A minibinder for a bacterial transcriptional activator domain-containing protein

The binder covered a largely helical face of its target, a bacterial transcriptional activator domain-containing protein from Candidatus Sungbacteria. Leucine, methionine and tyrosine side chains formed a hydrophobic stretch there, bordered by several arginines.

Target sequence: MTLWHRTLSGERWATFSASKQVLMIGTELMRGQRWQELGDDEEARRSSERALELIDLTVADNRWRGKRVSLLRLRESLAEAYLNPREKPFRVLYERSLELASTGHDLDPG

The starting design was a 64-residue minibinder, with two helices joined by a loop: MMTPAEKIYELMAEVADALQGELYSASNPSPEEREEYEKASDEIYDKYIDRLLALLKALKEEKR

Backbone model:
Amino acid sequence: MTLWHRTLSGERWATFSASKQVLMIGTELMRGQRWQELGDDEEARRSSERALELIDLTVADNRWRGKRVSLLRLRESLAEAYLNPREKPFRVLYERSLELASTGHDLDPG
Amino acid sequence: MMTPAEKIYELMAEVADALQGELYSASNPSPEEREEYEKASDEIYDKYIDRLLALLKALKEEKR
């Protein structure tokens, strides 16, 4: 079973600000980077699974309709890292999440 | 001093450290343990989110 977020429905996820959604994704990417630096590929893959779940919830959130290309590009790169963990791909993915976090802030009311 | 991007990285590292303490095990956590992790995660983000959002605003102003 690869479902990590049992109580986190799309409805509950939508109550979070778009900025918070992407910051949570970025945190999992940073955790994956740290596991990779420790040489623990299994835990790095678990961080990727958690981040992929959060990205999928975010893509399904209609607030992102006009920005889904960037989310899906990040998802594609992360899925590649999940299948073949590398020394540095998580840092690049984290930096991409920061760009999305700036976009998410623009999408938030007020 | 530090740029907004560097400050965000450091603050995200604090969040990552806090989350690591809550779900450190490499084993498959039970459904109850996952729910407890999600609750602790919410509390951790509540402590940091205002500072993170302020830094995102500063980063957006820098890009202007």

All structures and binding effects here came from computational prediction, and none was measured. Each variant was made from and compared with the template, meaning the best design up to that point.

L23Q left predicted binding about the same. In the binder's loop, leucine had only grazed target Arg31, whereas glutamine hydrogen-bonded to it. Losses elsewhere, including a salt bridge to target Arg12, may have offset that gain, and the mutation was not kept.

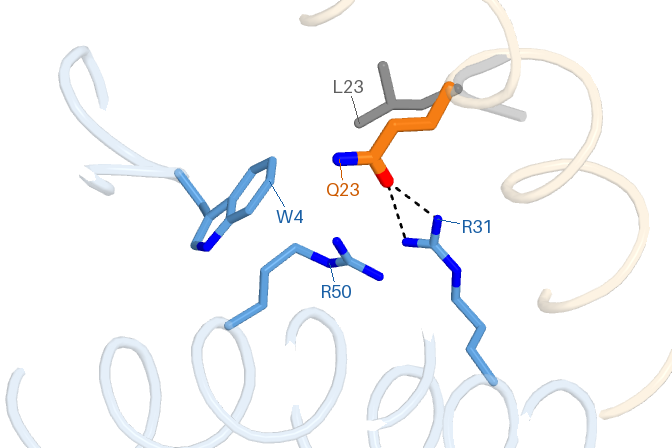
L23Q near target Trp4, Arg31 and Arg50, with the old side chain gray, the new one orange and target residues blue. Each close-up shows one of several predicted models, with close polar atoms joined by dashes; the text follows the consensus of the predictions, so the two can differ.

The combination A13S, L19R, A26L and E38K was computed to be strongly unfavorable, and no reliable pose emerged. Binder Glu38, on the second helix, had hydrogen-bonded to the target backbone from Arg6 to Leu8 and paired with target Arg12, while binder Leu19 had rested on target Arg31. Putting positive charges beside both arginines plausibly caused repulsion, though no single mutation can be blamed.

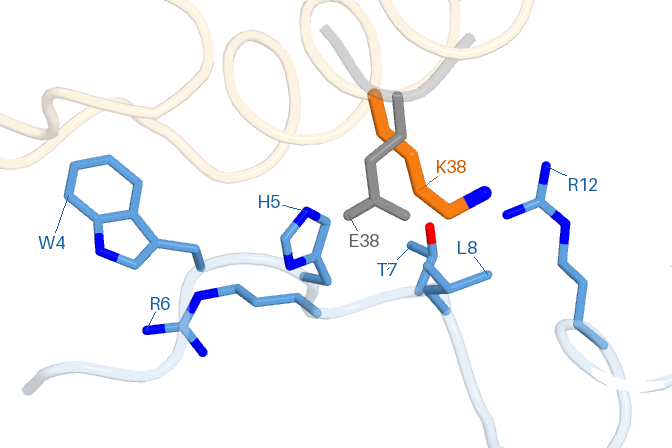
E38K laid onto the template's pose, beside target Trp4 through Leu8 and Arg12.

With L56F, the binder was predicted to bind more weakly. This second-helix leucine had sat against target Leu23 and Ala101. Phenylalanine kept Ala101 but traded Leu23 for target Ser19, Val22 and His105. The first helix also lost contacts, suggesting that the larger ring disturbed the binder's seating.

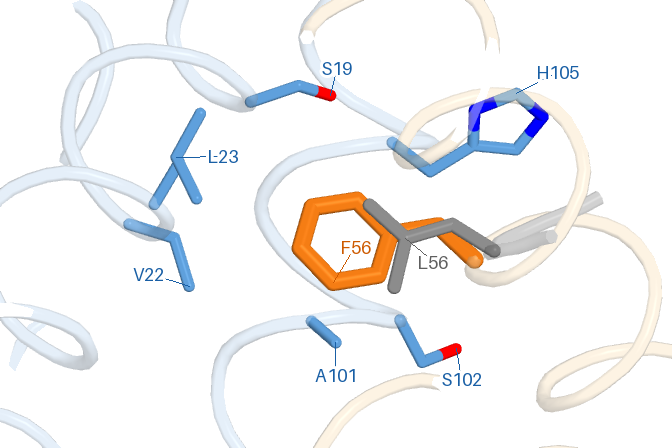
L56F among target Ser19, Val22, Leu23, Ala101 and His105.

L19F, on the first helix, was computed to be unfavorable. The ring retained leucine's contact with target Arg31 and reached target Thr27. However, binder Met12 lost its packing against target Thr27 and Met30, and binder Gln20 its hydrogen bond to Arg31, perhaps through crowding.

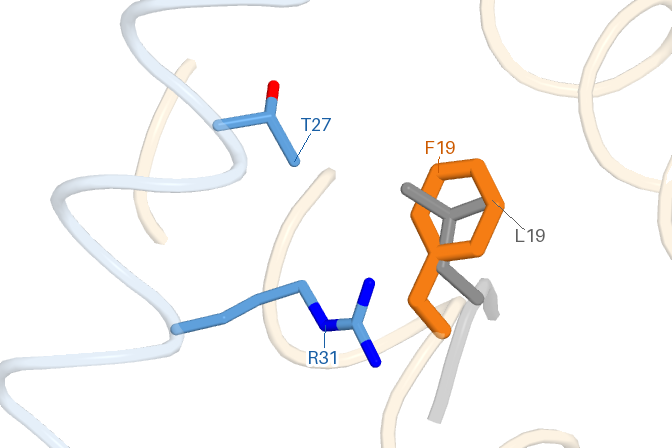
L19F beside target Thr27 and Arg31.

Pairing V15F with L19K made little difference to predicted binding. Both new side chains lay against target Met24 and Thr27, and the lysine left target Arg31 for a salt bridge with Glu28. The pose shifted, shedding contacts with target Met30 and Arg34 in an apparently even exchange, so the template stood.

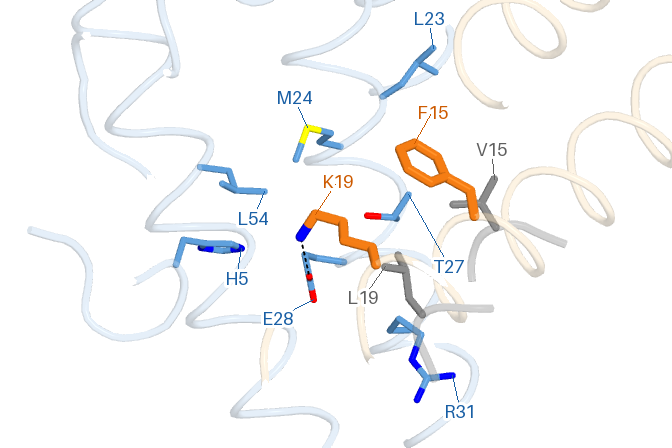
V15F and L19K near target Met24, Thr27, Glu28 and Arg31.

The I8L variant was predicted to bind more tightly and became the template. Both isomers contacted target Leu98 from the first helix, and no new contact explained the gain. Leucine generally suits a helix better than beta-branched isoleucine, which may have helped.

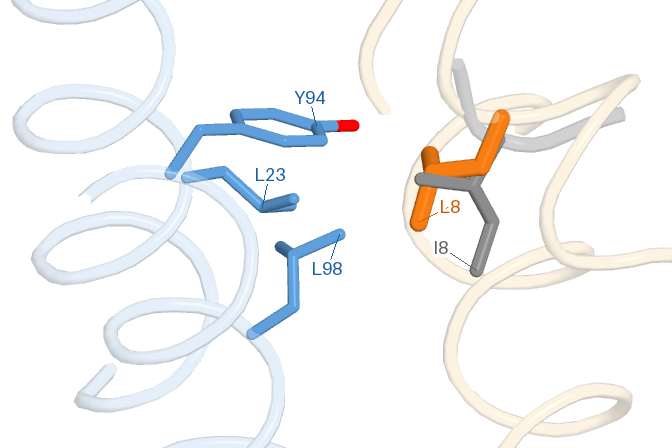
I8L beside target Leu23, Tyr94 and Leu98.

Q20N was computed to be favorable and was carried forward. In the template, this first-helix glutamine had simply leaned on target Trp35. Asparagine, one methylene shorter, packed against and hydrogen-bonded to both target Trp35 and Arg31, including the arginine's backbone. The shorter reach seemed to place the amide where those partners could use it.

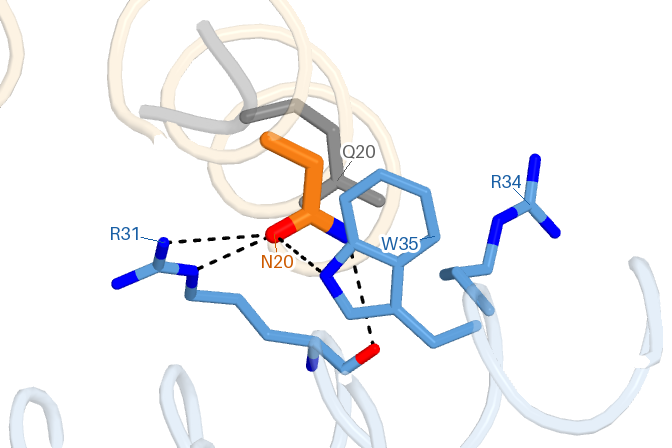
Q20N with target Arg31, Arg34 and Trp35.

Y24K was computed to be roughly neutral and was set aside. The loop tyrosine had brushed target Trp35 and Glu43. Lysine only skirted target Asp40 and Glu43, forming no steady salt bridge despite the complementary charge.

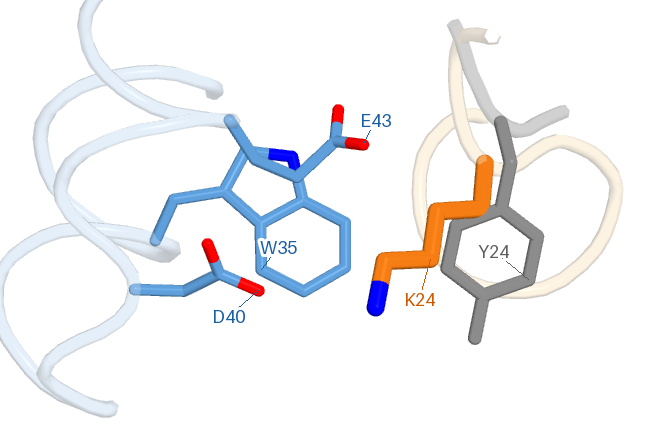
Y24K near target Trp35, Asp40 and Glu43.

A variant carrying M12L, N20Q, Y37F and I49L was predicted to bind more weakly. The pose moved, and binder Leu12 gained target Met30 but lacked methionine's contacts with target Leu23 and Thr27. Binder Phe37 and Leu49 found new packing, while the restored Gln20 held neither target Arg31 nor Trp35. That loss fitted the earlier preference for asparagine, although its share could not be separated.

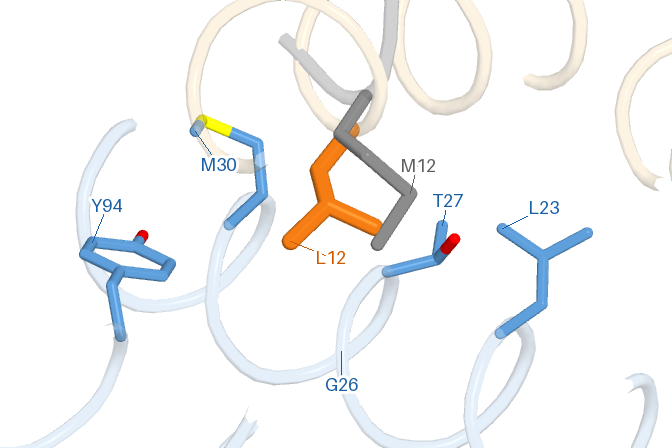
M12L among target Leu23, Gly26, Thr27, Met30 and Tyr94.

Together, Y9A, M12T, L23Q and R34H were computed to be favorable, and all entered the template. On the first helix, binder Ala9 kept only target Tyr94 of the tyrosine's partners, and binder Thr12 fitted against target Thr27, Met30 and Tyr94. Binder Gln23 hydrogen-bonded to target Arg31. Histidine preserved packing with target Arg6 while removing a nearby positive charge. Reduced bulk and relief of repulsion were both plausible contributors, but neither was tested alone.

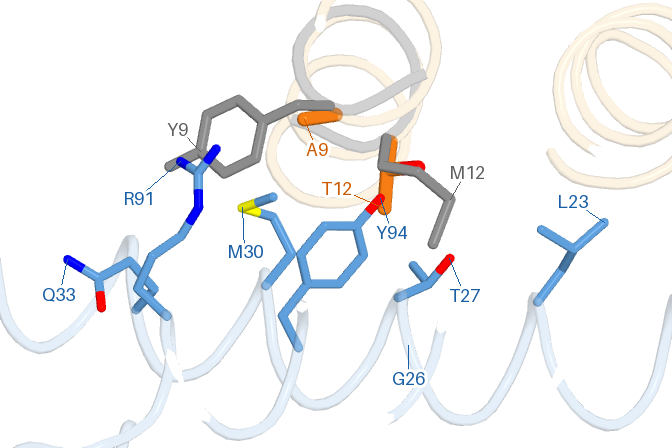
M12T and Y9A near target Thr27, Met30, Gln33, Arg91 and Tyr94.

Predicted binding hardly moved with P29F, which was not retained. Neither side chain made a lasting target contact from this loop position, so the ring presumably had nothing to bury itself against.

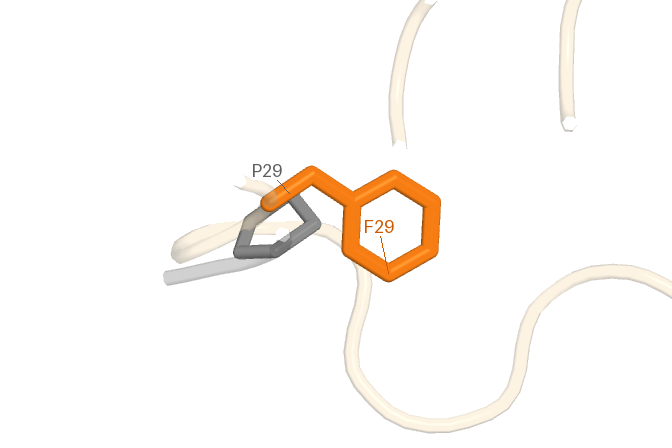
P29F, with no target residue close enough to be drawn.

L8Y, A9T, A13M and Q23Y gave a variant predicted to bind far more weakly. Binder Tyr23 gave up glutamine's hydrogen bond to target Arg31 and lay against target Trp4, Glu43 and Arg46. Binder Tyr8 exchanged target Leu23 for Tyr94, to which binder Thr9 hydrogen-bonded, and binder Met13 stayed on target Met30. Every side chain grew, so crowding was possible, but the contacts identified no single cause.

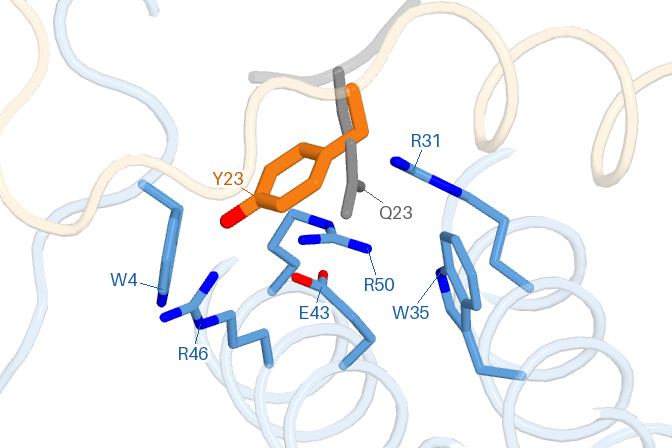
Q23Y among target Trp4, Arg31, Glu43 and Arg46.

A9I with T12I was computed to be unfavorable. Binder Ile9 added target Leu98 and binder Ile12 kept threonine's partners, while binder Leu59 lost its hold on Leu98. The contacts explained little, though the first helix may have seated better with smaller residues here.

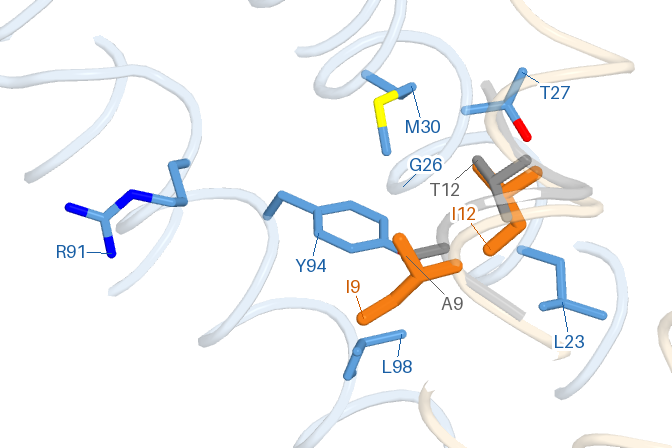
T12I and A9I beside target Thr27, Met30, Tyr94 and Leu98.

After V15N, S25H, L53Y and L56T, the binder was predicted to bind more weakly. Binder Asn15 replaced packing on target Thr27 with a hydrogen bond, and binder His25 found no stable partner. On the second helix, Tyr53 left target Leu23, while Thr56 lost target Ser19 and Ala101 and hydrogen-bonded to His105. The new bonds may not have repaid the cost of stripping water from polar groups.

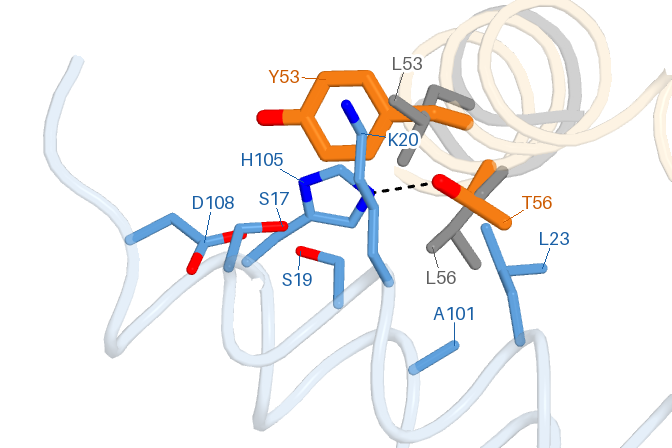
L53Y and L56T near target Ser19, Lys20, Leu23, Ala101 and His105.

L19E plus L59F left computed binding essentially unchanged, and the template stayed. Like the leucines before them, binder Glu19 touched target Arg31 and binder Phe59 touched target Leu98. The glutamate formed no salt bridge, despite its positively charged neighbor.

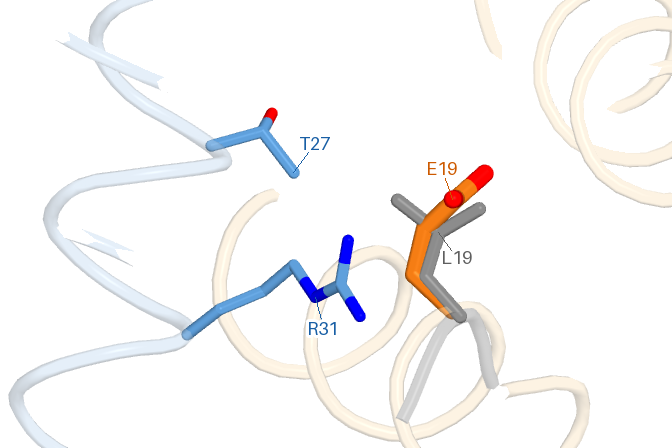
L19E beside target Thr27 and Arg31.

With Y24K and K60I, the binder was predicted to bind more tightly, and both were adopted. Binder Lys60 had hydrogen-bonded to target Ser102 and paired with Asp106. Isoleucine kept the packing on target Ser102 and His105 and added Ala101, while binder Arg64 took over the salt bridge. Binder Lys24 lost tyrosine's contact with target Trp4. Since Y24K had been neutral on an earlier template, K60I seemed the likelier contributor, though it was never tested alone.

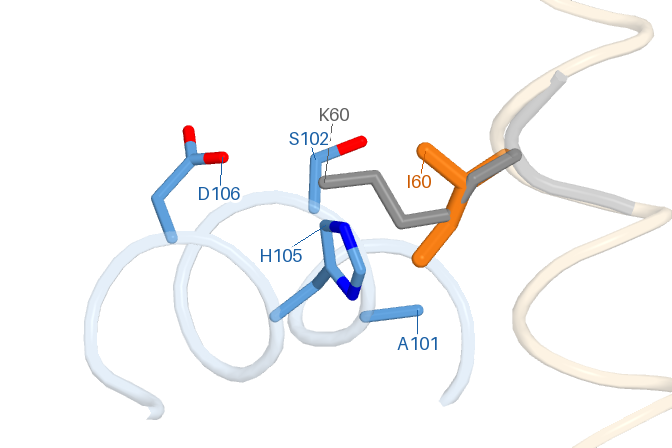
K60I against target Ala101, Ser102, His105 and Asp106.

L59Y had no appreciable effect on predicted binding and was not kept. Tyrosine preserved this second-helix leucine's contact with target Leu98 and extended to Ala101, suggesting room for a ring but little need for one.

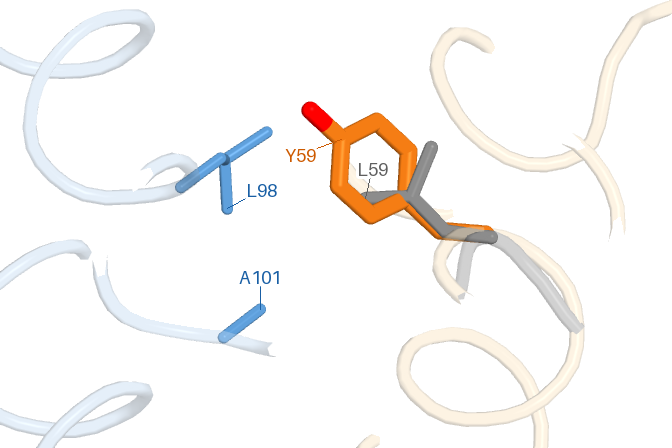
L59Y beside target Leu98 and Ala101.

Combining N28V with L59Y was likewise computed to be about neutral, leaving the template in place. Binder loop position 28 had no settled target contact before or after. The tyrosine again reached target Ala101, while binder His34 let go of target Trp4.

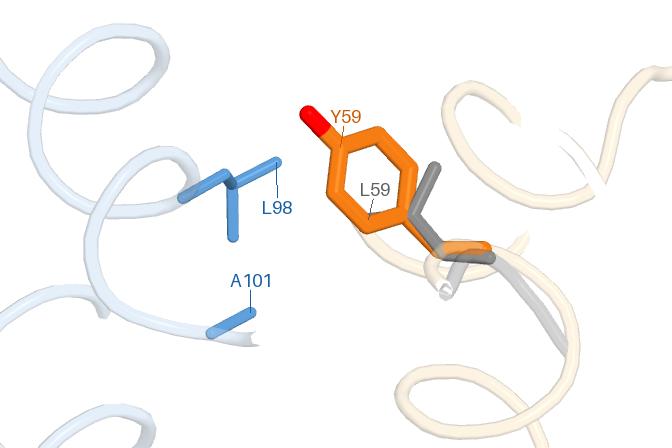
L59Y in the double variant, with target Leu98 and Ala101.

The best design carried I8L, Y9A, M12T, Q20N, L23Q, Y24K, R34H and K60I, and was predicted to bind far more tightly than the start, with a confidently modelled interface: MMTPAEKLAELTAEVADALNGEQKSASNPSPEEHEEYEKASDEIYDKYIDRLLALLKALIEEKR

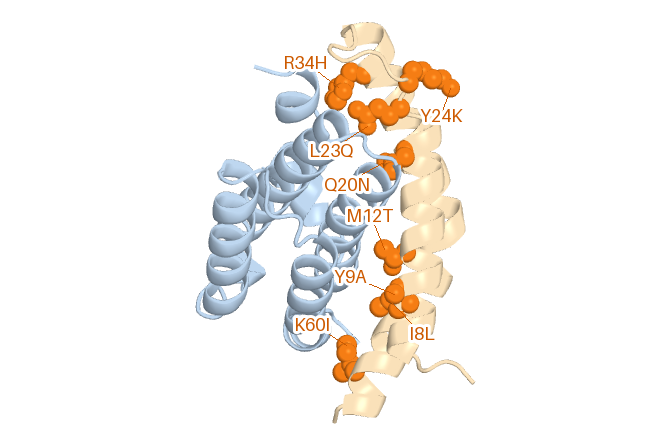
The final complex, with the target pale blue, the binder pale orange and side chains that differ from the start as orange spheres.

On the binder's first helix, the predictions favored leucine at 8 and, as a group, small residues at 9, 12 and 13 over target Thr27, Met30 and Tyr94. Further along they favored polar partners: binder Asp17 for target Arg34, and the short amide of binder Asn20 for target Arg31 and Trp35, with binder Gln23 and Tyr37 also bonding to that arginine. On the second helix, the favored design used Tyr45 and aliphatic side chains at 49, 52, 53, 56, 59 and 60 to cover the surface around target Leu23, Leu98 and Ala101. Binder Asp42 and Arg64 flanked these with salt bridges to target Arg12 and Asp106.

The predictions argued against phenylalanine at binder positions 19 and 56. Less certainly, because the mutations came in groups, they disfavored added bulk across 8, 9, 12 and 13, polar replacements at 15, 53 and 56, and a positive charge at 38 facing target Arg12. Aromatic or hydrophobic residues at loop positions out of contact with the target offered no predicted benefit.